Reshaping a minibinder against a TfoX C-terminal domain

The site's most distinctive residue was a loop cysteine, the middle one of three lying close together in sequence. The target was a TfoX C-terminal domain-containing protein from Candidatus Peregrinibacteria, and the binder was a helical design of 87 residues. All structures and binding effects here were predicted by computer, and none was measured.

Target sequence: MGQLKTLPNIGKKMEKHLSEIGVSTLNDLKKMGALEAWRRIRAKDPQKDCCICALYALEGAIMGIRWHELPEKVKEALREKANEERTASF

Starting binder: NSLDNLSASERFTLLAGRRIEDLQGKLYDVIYVNDNPNADKYSKIMRSLMRVGEELAKSGLSEAEKISIIRKIMSLRSQYEAIAAAQ

Each variant was built on, and compared with, the best design so far, the incumbent. Swaps were always in the binder, and the partners named for them belong to the target.

The first variant combined p.Glu21Tyr and p.Asp22Asn in helix 1, where the starting design had no reliable pose from which to read contacts. Modelling suggested essentially unchanged binding. Removing these two negative charges left the pose unresolved, and the starting design stayed.

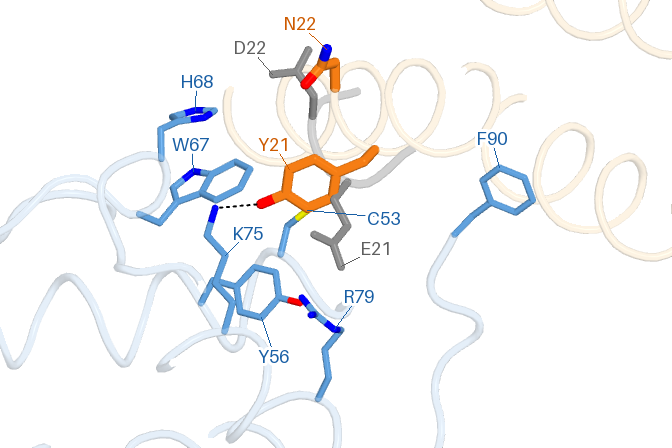
Swaps p.Glu21Tyr and p.Asp22Asn with target Tyr56, Trp67 and Arg79; in close-ups, old side chains are gray, new ones orange and target residues blue. Here and below, any dashes link polar atoms that lie close in one sampled model; the text goes by what most predictions agree on, which may be fewer bonds.

Next came p.Gln24Leu in helix 1 and p.Leu76Phe in helix 3, again with no known contacts to lose. With both in place, the binder was predicted to bind better, and it became the incumbent. A pose emerged in which Leu24 grazed Cys51, Cys53 and Phe90 while Phe76 rested against Cys51. Greasier side chains probably suited this sulfur-rich, nonpolar patch, though neither swap was tested alone.

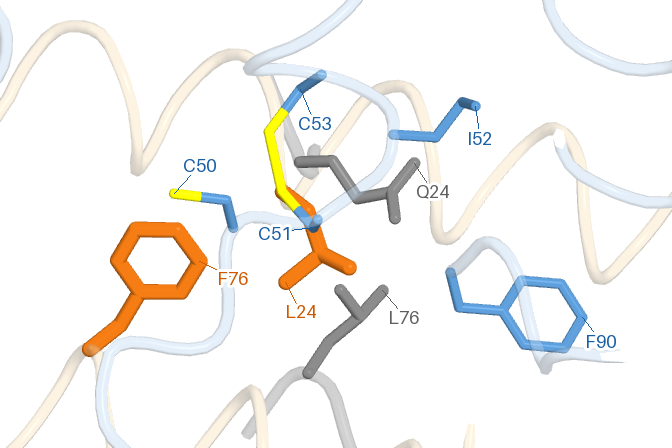
Swaps p.Gln24Leu and p.Leu76Phe with target Cys51, Cys53 and Phe90.

The swap p.Arg18Asn removed a helix 1 arginine that sat near the like-charged target Arg79. This variant performed worse than the incumbent in the prediction and had no dependable pose. Relieving repulsion should have helped, so the contacts did not explain it; asparagine's poor helix propensity may have mattered.

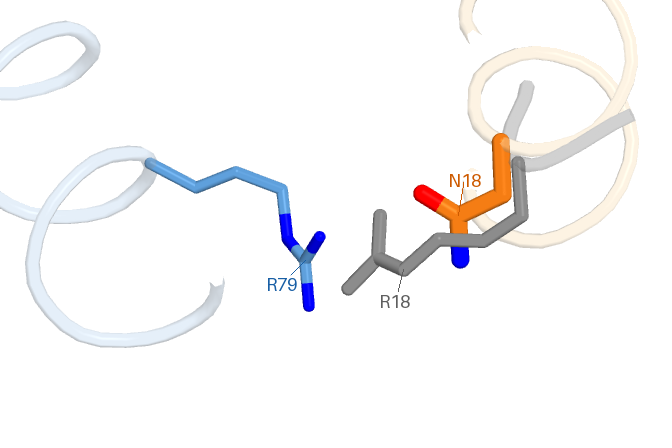
Swap p.Arg18Asn overlaid on the earlier pose, with target Arg79.

Then p.Tyr28Leu was paired with p.Ile83Val. Tyr28, in helix 1, had hydrogen-bonded to the Asn9 backbone and packed against Met14, Cys53, Ala54 and Ala57, while Ile83, in helix 3, leaned on Lys13. Predicted binding fell far below the incumbent's, and the pose became uncertain. Both side chains shrank, so either could have given up useful packing.

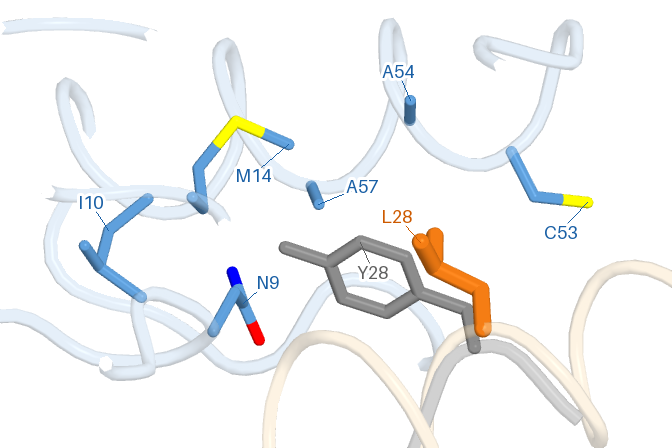
Swap p.Tyr28Leu with target Asn9, Met14, Cys53, Ala54 and Ala57.

The swap p.Glu21His replaced a glutamate that touched Ile52, hydrogen-bonded to Tyr56 and formed a salt bridge with Arg79. It boosted predicted affinity and was carried forward. His21 packed against Tyr56, binder Tyr32 gained contact with His17, and binder Arg18 no longer sat near Arg79. That small rearrangement may have been worth more than the salt bridge.

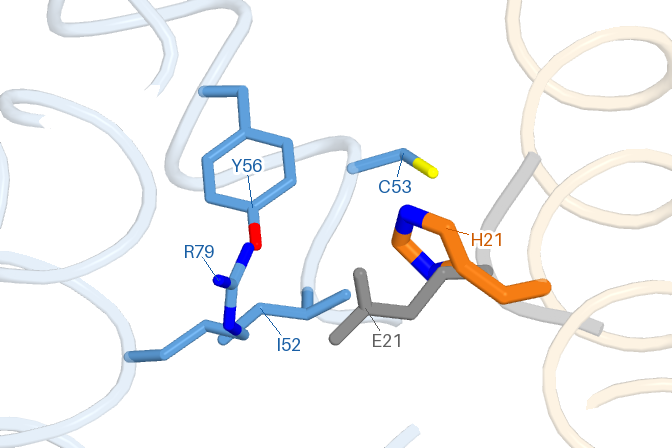
Swap p.Glu21His with target Ile52, Tyr56 and Arg79.

In helix 3, p.Gln79Lys changed a glutamine that lay against Lys13. The computed effect on binding was strongly negative, with no trustworthy pose. A new positive charge beside a target lysine could have been repelled.

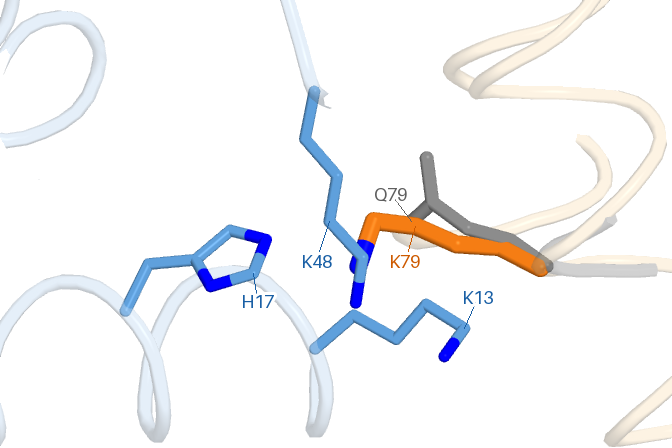
Swap p.Gln79Lys overlaid on the earlier pose, with target Lys13, His17 and Lys48.

Another variant combined p.Ser75Thr, at a helix 3 serine that brushed Gln47 and Lys48, with p.Gln79His at the same Lys13 contact. Modelling suggested much poorer binding, and the pose again dissolved. Histidine is mostly neutral, so charge could not readily explain both results at position 79. Glutamine may simply have fitted best, or the branched threonine may have contributed.

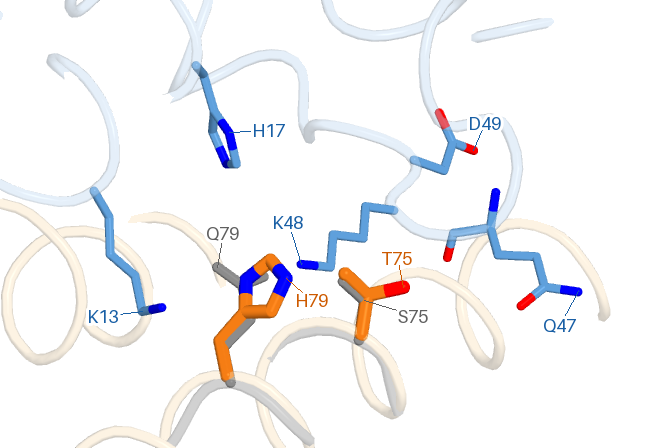
Swaps p.Ser75Thr and p.Gln79His overlaid on the earlier pose, with target Lys13, Gln47 and Lys48.

The swap p.Tyr32Phe removed a single hydroxyl in helix 1. Tyr32 had packed against Lys13, Met14 and His17, hydrogen-bonded to His17, and made a backbone-to-backbone bond with Gly11. Without the hydroxyl, the binder was expected to bind far worse, and no convincing pose remained. Since the ring was retained, the bond to His17 was the likeliest loss.

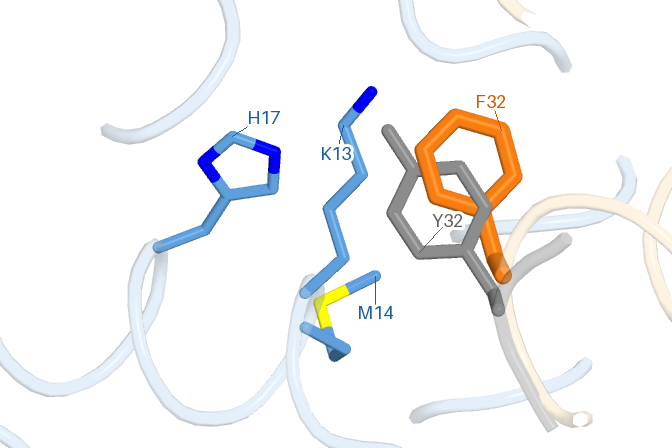
Swap p.Tyr32Phe with target Lys13, Met14 and His17.

In the loop after helix 1, p.Asp35Gly replaced an aspartate that only skimmed Lys5 and Lys12. The variant performed far worse than the incumbent in the model and lacked a settled pose. Such light contacts hardly explained that; glycine may have made the loop too flexible.

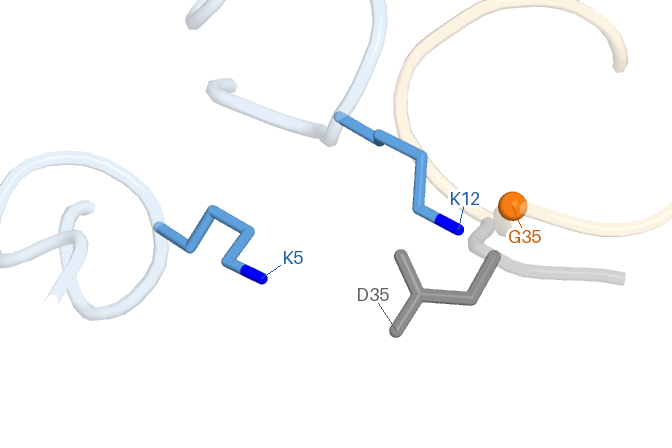
Swap p.Asp35Gly with target Lys5 and Lys12.

With p.Leu24Met, the change fell on a leucine that by now packed against Phe90. This variant was predicted to far outperform the incumbent and replaced it. Met24 lay on Cys51, binder Tyr32 and Lys72 reached Cys50, and binder Ser75 bonded to the Gln47 backbone, although His21 left Tyr56. A flexible, unbranched thioether probably let the binder settle more closely around the cysteines.

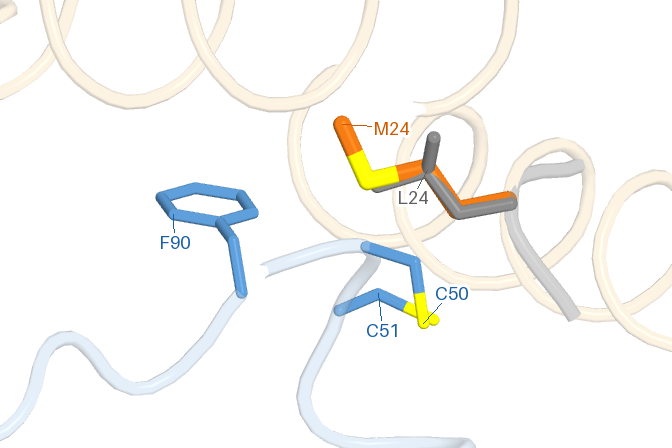
Swap p.Leu24Met with target Cys50, Cys51 and Phe90.

Next, p.Tyr28Phe accompanied p.Asp35Trp. Tyr28 had bonded to the Asn9 backbone and touched Met14, Ala54, Ala57 and Trp67; Asp35 had a salt bridge with Lys5 and a bond to the Lys12 backbone. The pair severely compromised predicted affinity and left no clear pose. Lost polar contacts or tryptophan's bulk in the loop could have been responsible.

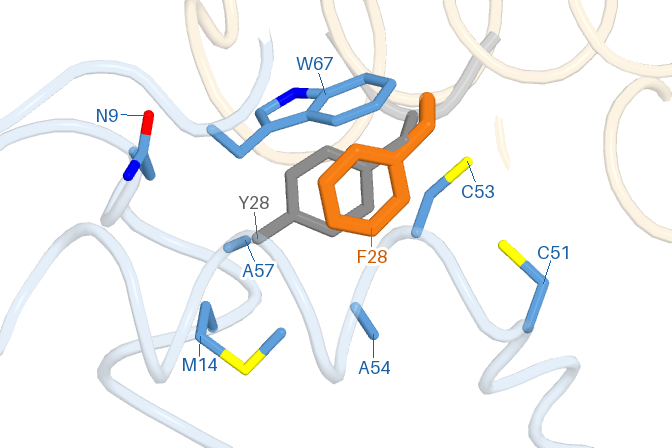
Swap p.Tyr28Phe with target Asn9, Met14, Ala54, Ala57 and Trp67.

The following variant joined p.Arg19Leu, at a helix 1 position with no lasting target contact, to p.Phe76Leu, which restored the original residue where phenylalanine had covered Cys50 and Cys51. The modelled effect was strongly positive, and both were kept. Neither leucine held a steady contact, but the pose shifted: His21 gained Phe90, Met24 gained Cys53, and Tyr28 traded Asn9 and Met14 for Cys51, while Tyr32 left Cys50. Removing the ring may have let helix 1 reseat, though Leu19 could also have stabilized that helix.

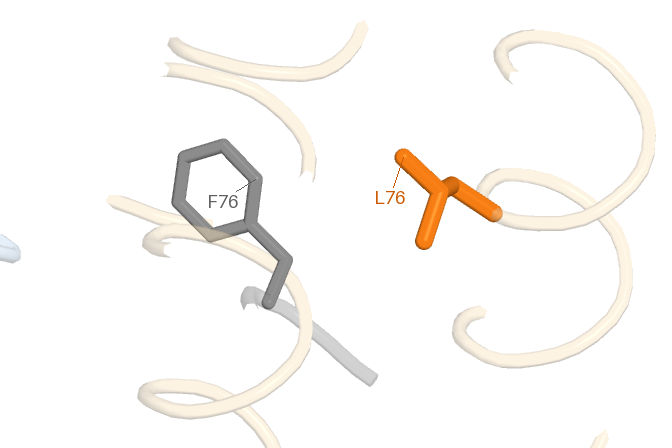
Swap p.Phe76Leu with the old binder overlaid on the new pose and no target residue near enough to draw.

Then p.His21Glu and p.Met24Glu were tried together. His21 had rested on Phe90, and Met24 on Cys51, Cys53 and Phe90. Modelling suggested far weaker binding, with no credible pose. Burying a carboxylate in this nonpolar patch would be costly, which pointed to position 24, but the swaps were not separated.

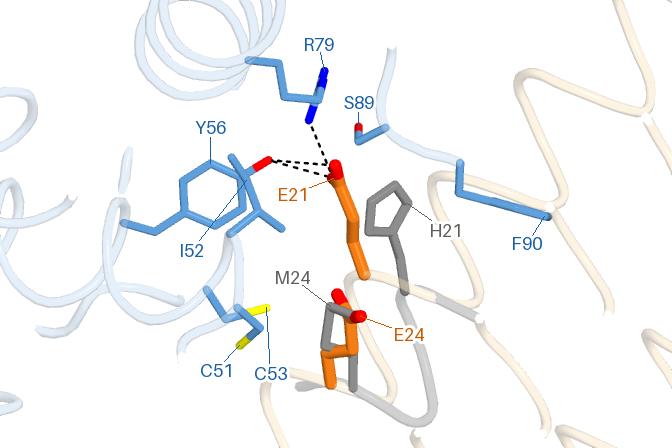
Swaps p.His21Glu and p.Met24Glu with target Cys51, Cys53, Arg79 and Phe90.

The swap p.Tyr32Ile came when Tyr32, besides its earlier contacts with Gly11, Lys13, Met14 and His17, also packed on and hydrogen-bonded to Asp49. With isoleucine there, the binder was expected to bind much worse, and its placement became unreliable. A short, branched hydrocarbon presumably could not replace either the ring's reach or the hydroxyl's bonds.

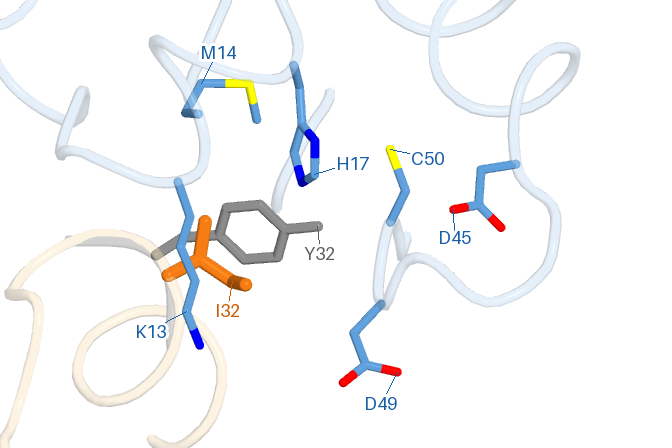
Swap p.Tyr32Ile with target Lys13, Met14, His17 and Asp49.

Another variant paired p.Tyr32Leu, at that same tyrosine, with p.Asp29Asn, at a helix 1 aspartate that lay against Trp67 and hydrogen-bonded to it and to His68. It performed far worse than the incumbent in the prediction. Leu32 kept only Gly11 and Lys13, Asn29 kept only the Trp67 bond, and binder Met50 lost Asp49 and Cys50. Thinner contacts at both positions probably mattered, consistent with the other Tyr32 replacements.

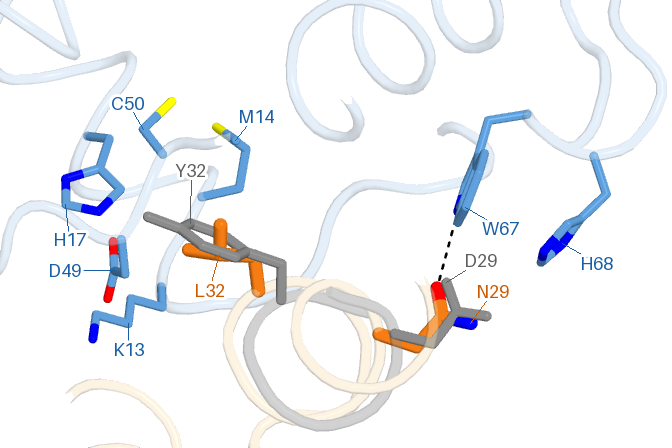
Swaps p.Asp29Asn and p.Tyr32Leu with target His17, Asp49, Trp67 and His68.

Back in the loop, p.Asp35Ser replaced an aspartate now touching Gly11 and Lys12 and bonded to the Lys12 backbone. Predicted binding was on par with the incumbent's, and the swap was not adopted. Ser35 made no persistent contact, and binder Asp40 lost its bond to Gln47. The charge thus seemed dispensable in this pose, fitting the idea that glycine's earlier problem was flexibility.

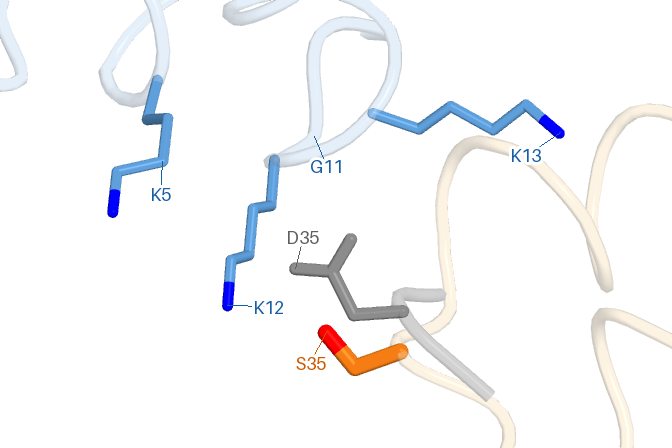
Swap p.Asp35Ser with target Lys5, Gly11 and Lys12.

Then came p.Ile20Arg in helix 1 and p.Ser43Ala in helix 2. Ile20 had packed on Phe90, and Ser43 had touched and hydrogen-bonded to Asp49. Together they sharply reduced predicted affinity. Neither new residue held on to the target, and His21 and Met24 also lost Phe90. Disrupting the packing around that ring, removing the serine hydroxyl, or both could account for it.

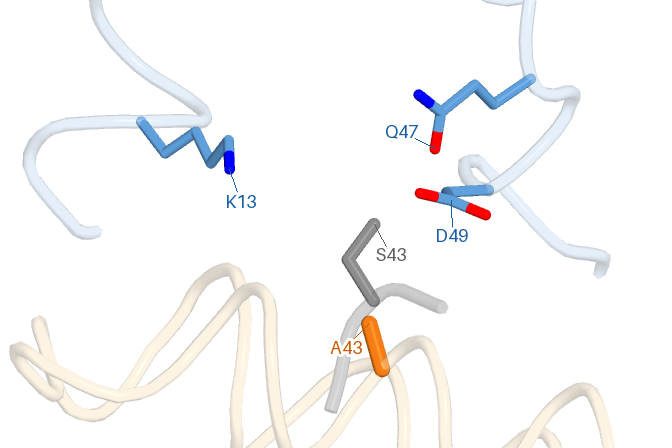
Swap p.Ser43Ala with target Lys13, Gln47 and Asp49.

The pair p.Gly17Glu and p.Tyr28Val altered a helix 1 glycine that grazed Phe90 and the tyrosine spanning Cys51, Cys53, Ala54, Ala57 and Trp67. The computed effect was about neutral, and the incumbent stayed. Glu17 still only grazed Phe90, Val28 kept Cys53 and Ala54, and Tyr32 regained Cys50. Position 28 apparently did not strictly need a ring in this pose, although replacing a helical glycine may have offset a loss.

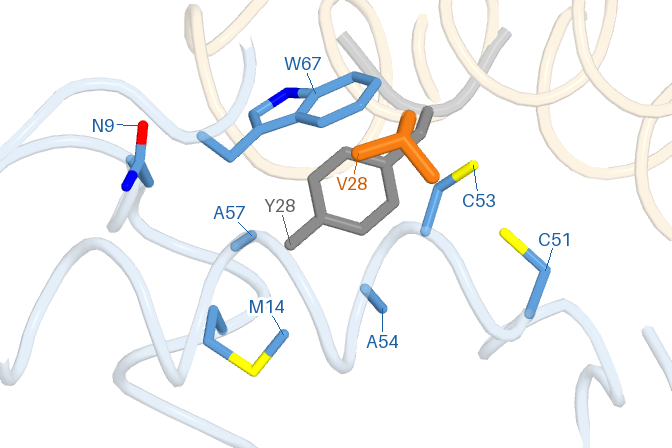
Swap p.Tyr28Val with target Cys51, Cys53, Ala54, Ala57 and Trp67.

The swap p.Asp29Glu lengthened the aspartate bonded to Trp67 and His68, alongside p.Gly53Val at a helix 2 glycine just touching Phe90. Modelling suggested much poorer binding. Glu29 kept the Trp67 bond and gained a salt bridge with Arg66, but only packed against His68. Val53 made no stable contact, Ile20 and His21 lost Phe90, and Met24 lost Cys53. Either the longer acid or the bulkier valine may have pushed the binder out of register.

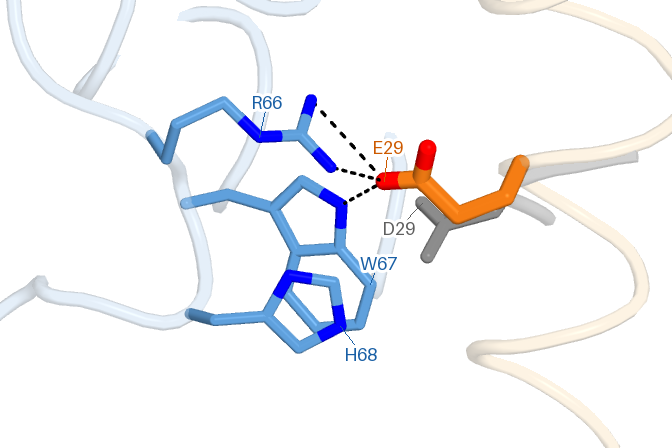
Swap p.Asp29Glu with target Arg66, Trp67 and His68.

The best design overall was therefore the incumbent carrying p.Arg19Leu, p.Glu21His and p.Gln24Met, with Leu76 restored. It had a confidently modelled interface and was predicted to bind far better than the start.

Final binder: NSLDNLSASERFTLLAGRLIHDLMGKLYDVIYVNDNPNADKYSKIMRSLMRVGEELAKSGLSEAEKISIIRKIMSLRSQYEAIAAAQ

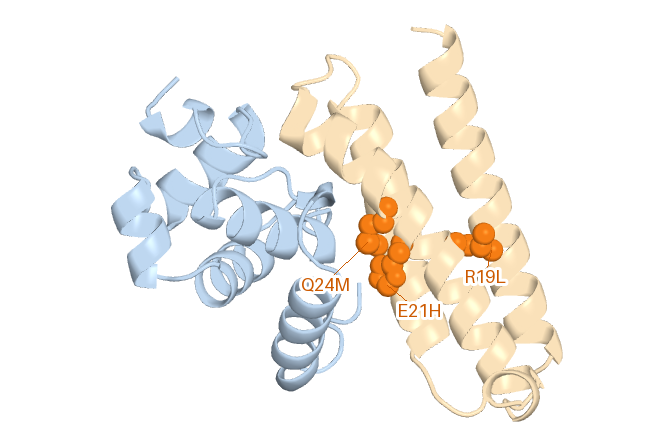
The final complex, with the target pale blue, the binder pale orange and side chains that differ from the start as orange spheres.

The predictions favored nonpolar cover for the target's cysteines and Phe90. That meant methionine at binder position 24, with Ile20 and His21 against Phe90, Tyr28 over Cys51, Cys53, Ala54, Ala57 and Trp67, and helix 2's Met46 and Met50 along the Asp49 to Cys51 loop. Around this core they favored well-placed polar groups: above all Tyr32, with its hydroxyl reaching His17 and Asp49, and, on evidence from paired swaps only, Asp29 for Trp67 and His68 and Ser43 for Asp49. Position 35 tolerated serine, and position 28 tolerated valine alongside Glu17.

The models argued against replacing Tyr32, putting glycine at 35 or asparagine at 18, and, in the earlier pose, lysine at 79. Less certainly, they disfavored charge at 20 or 24 and added bulk at 53. A new salt bridge alone was no guide to better predicted binding.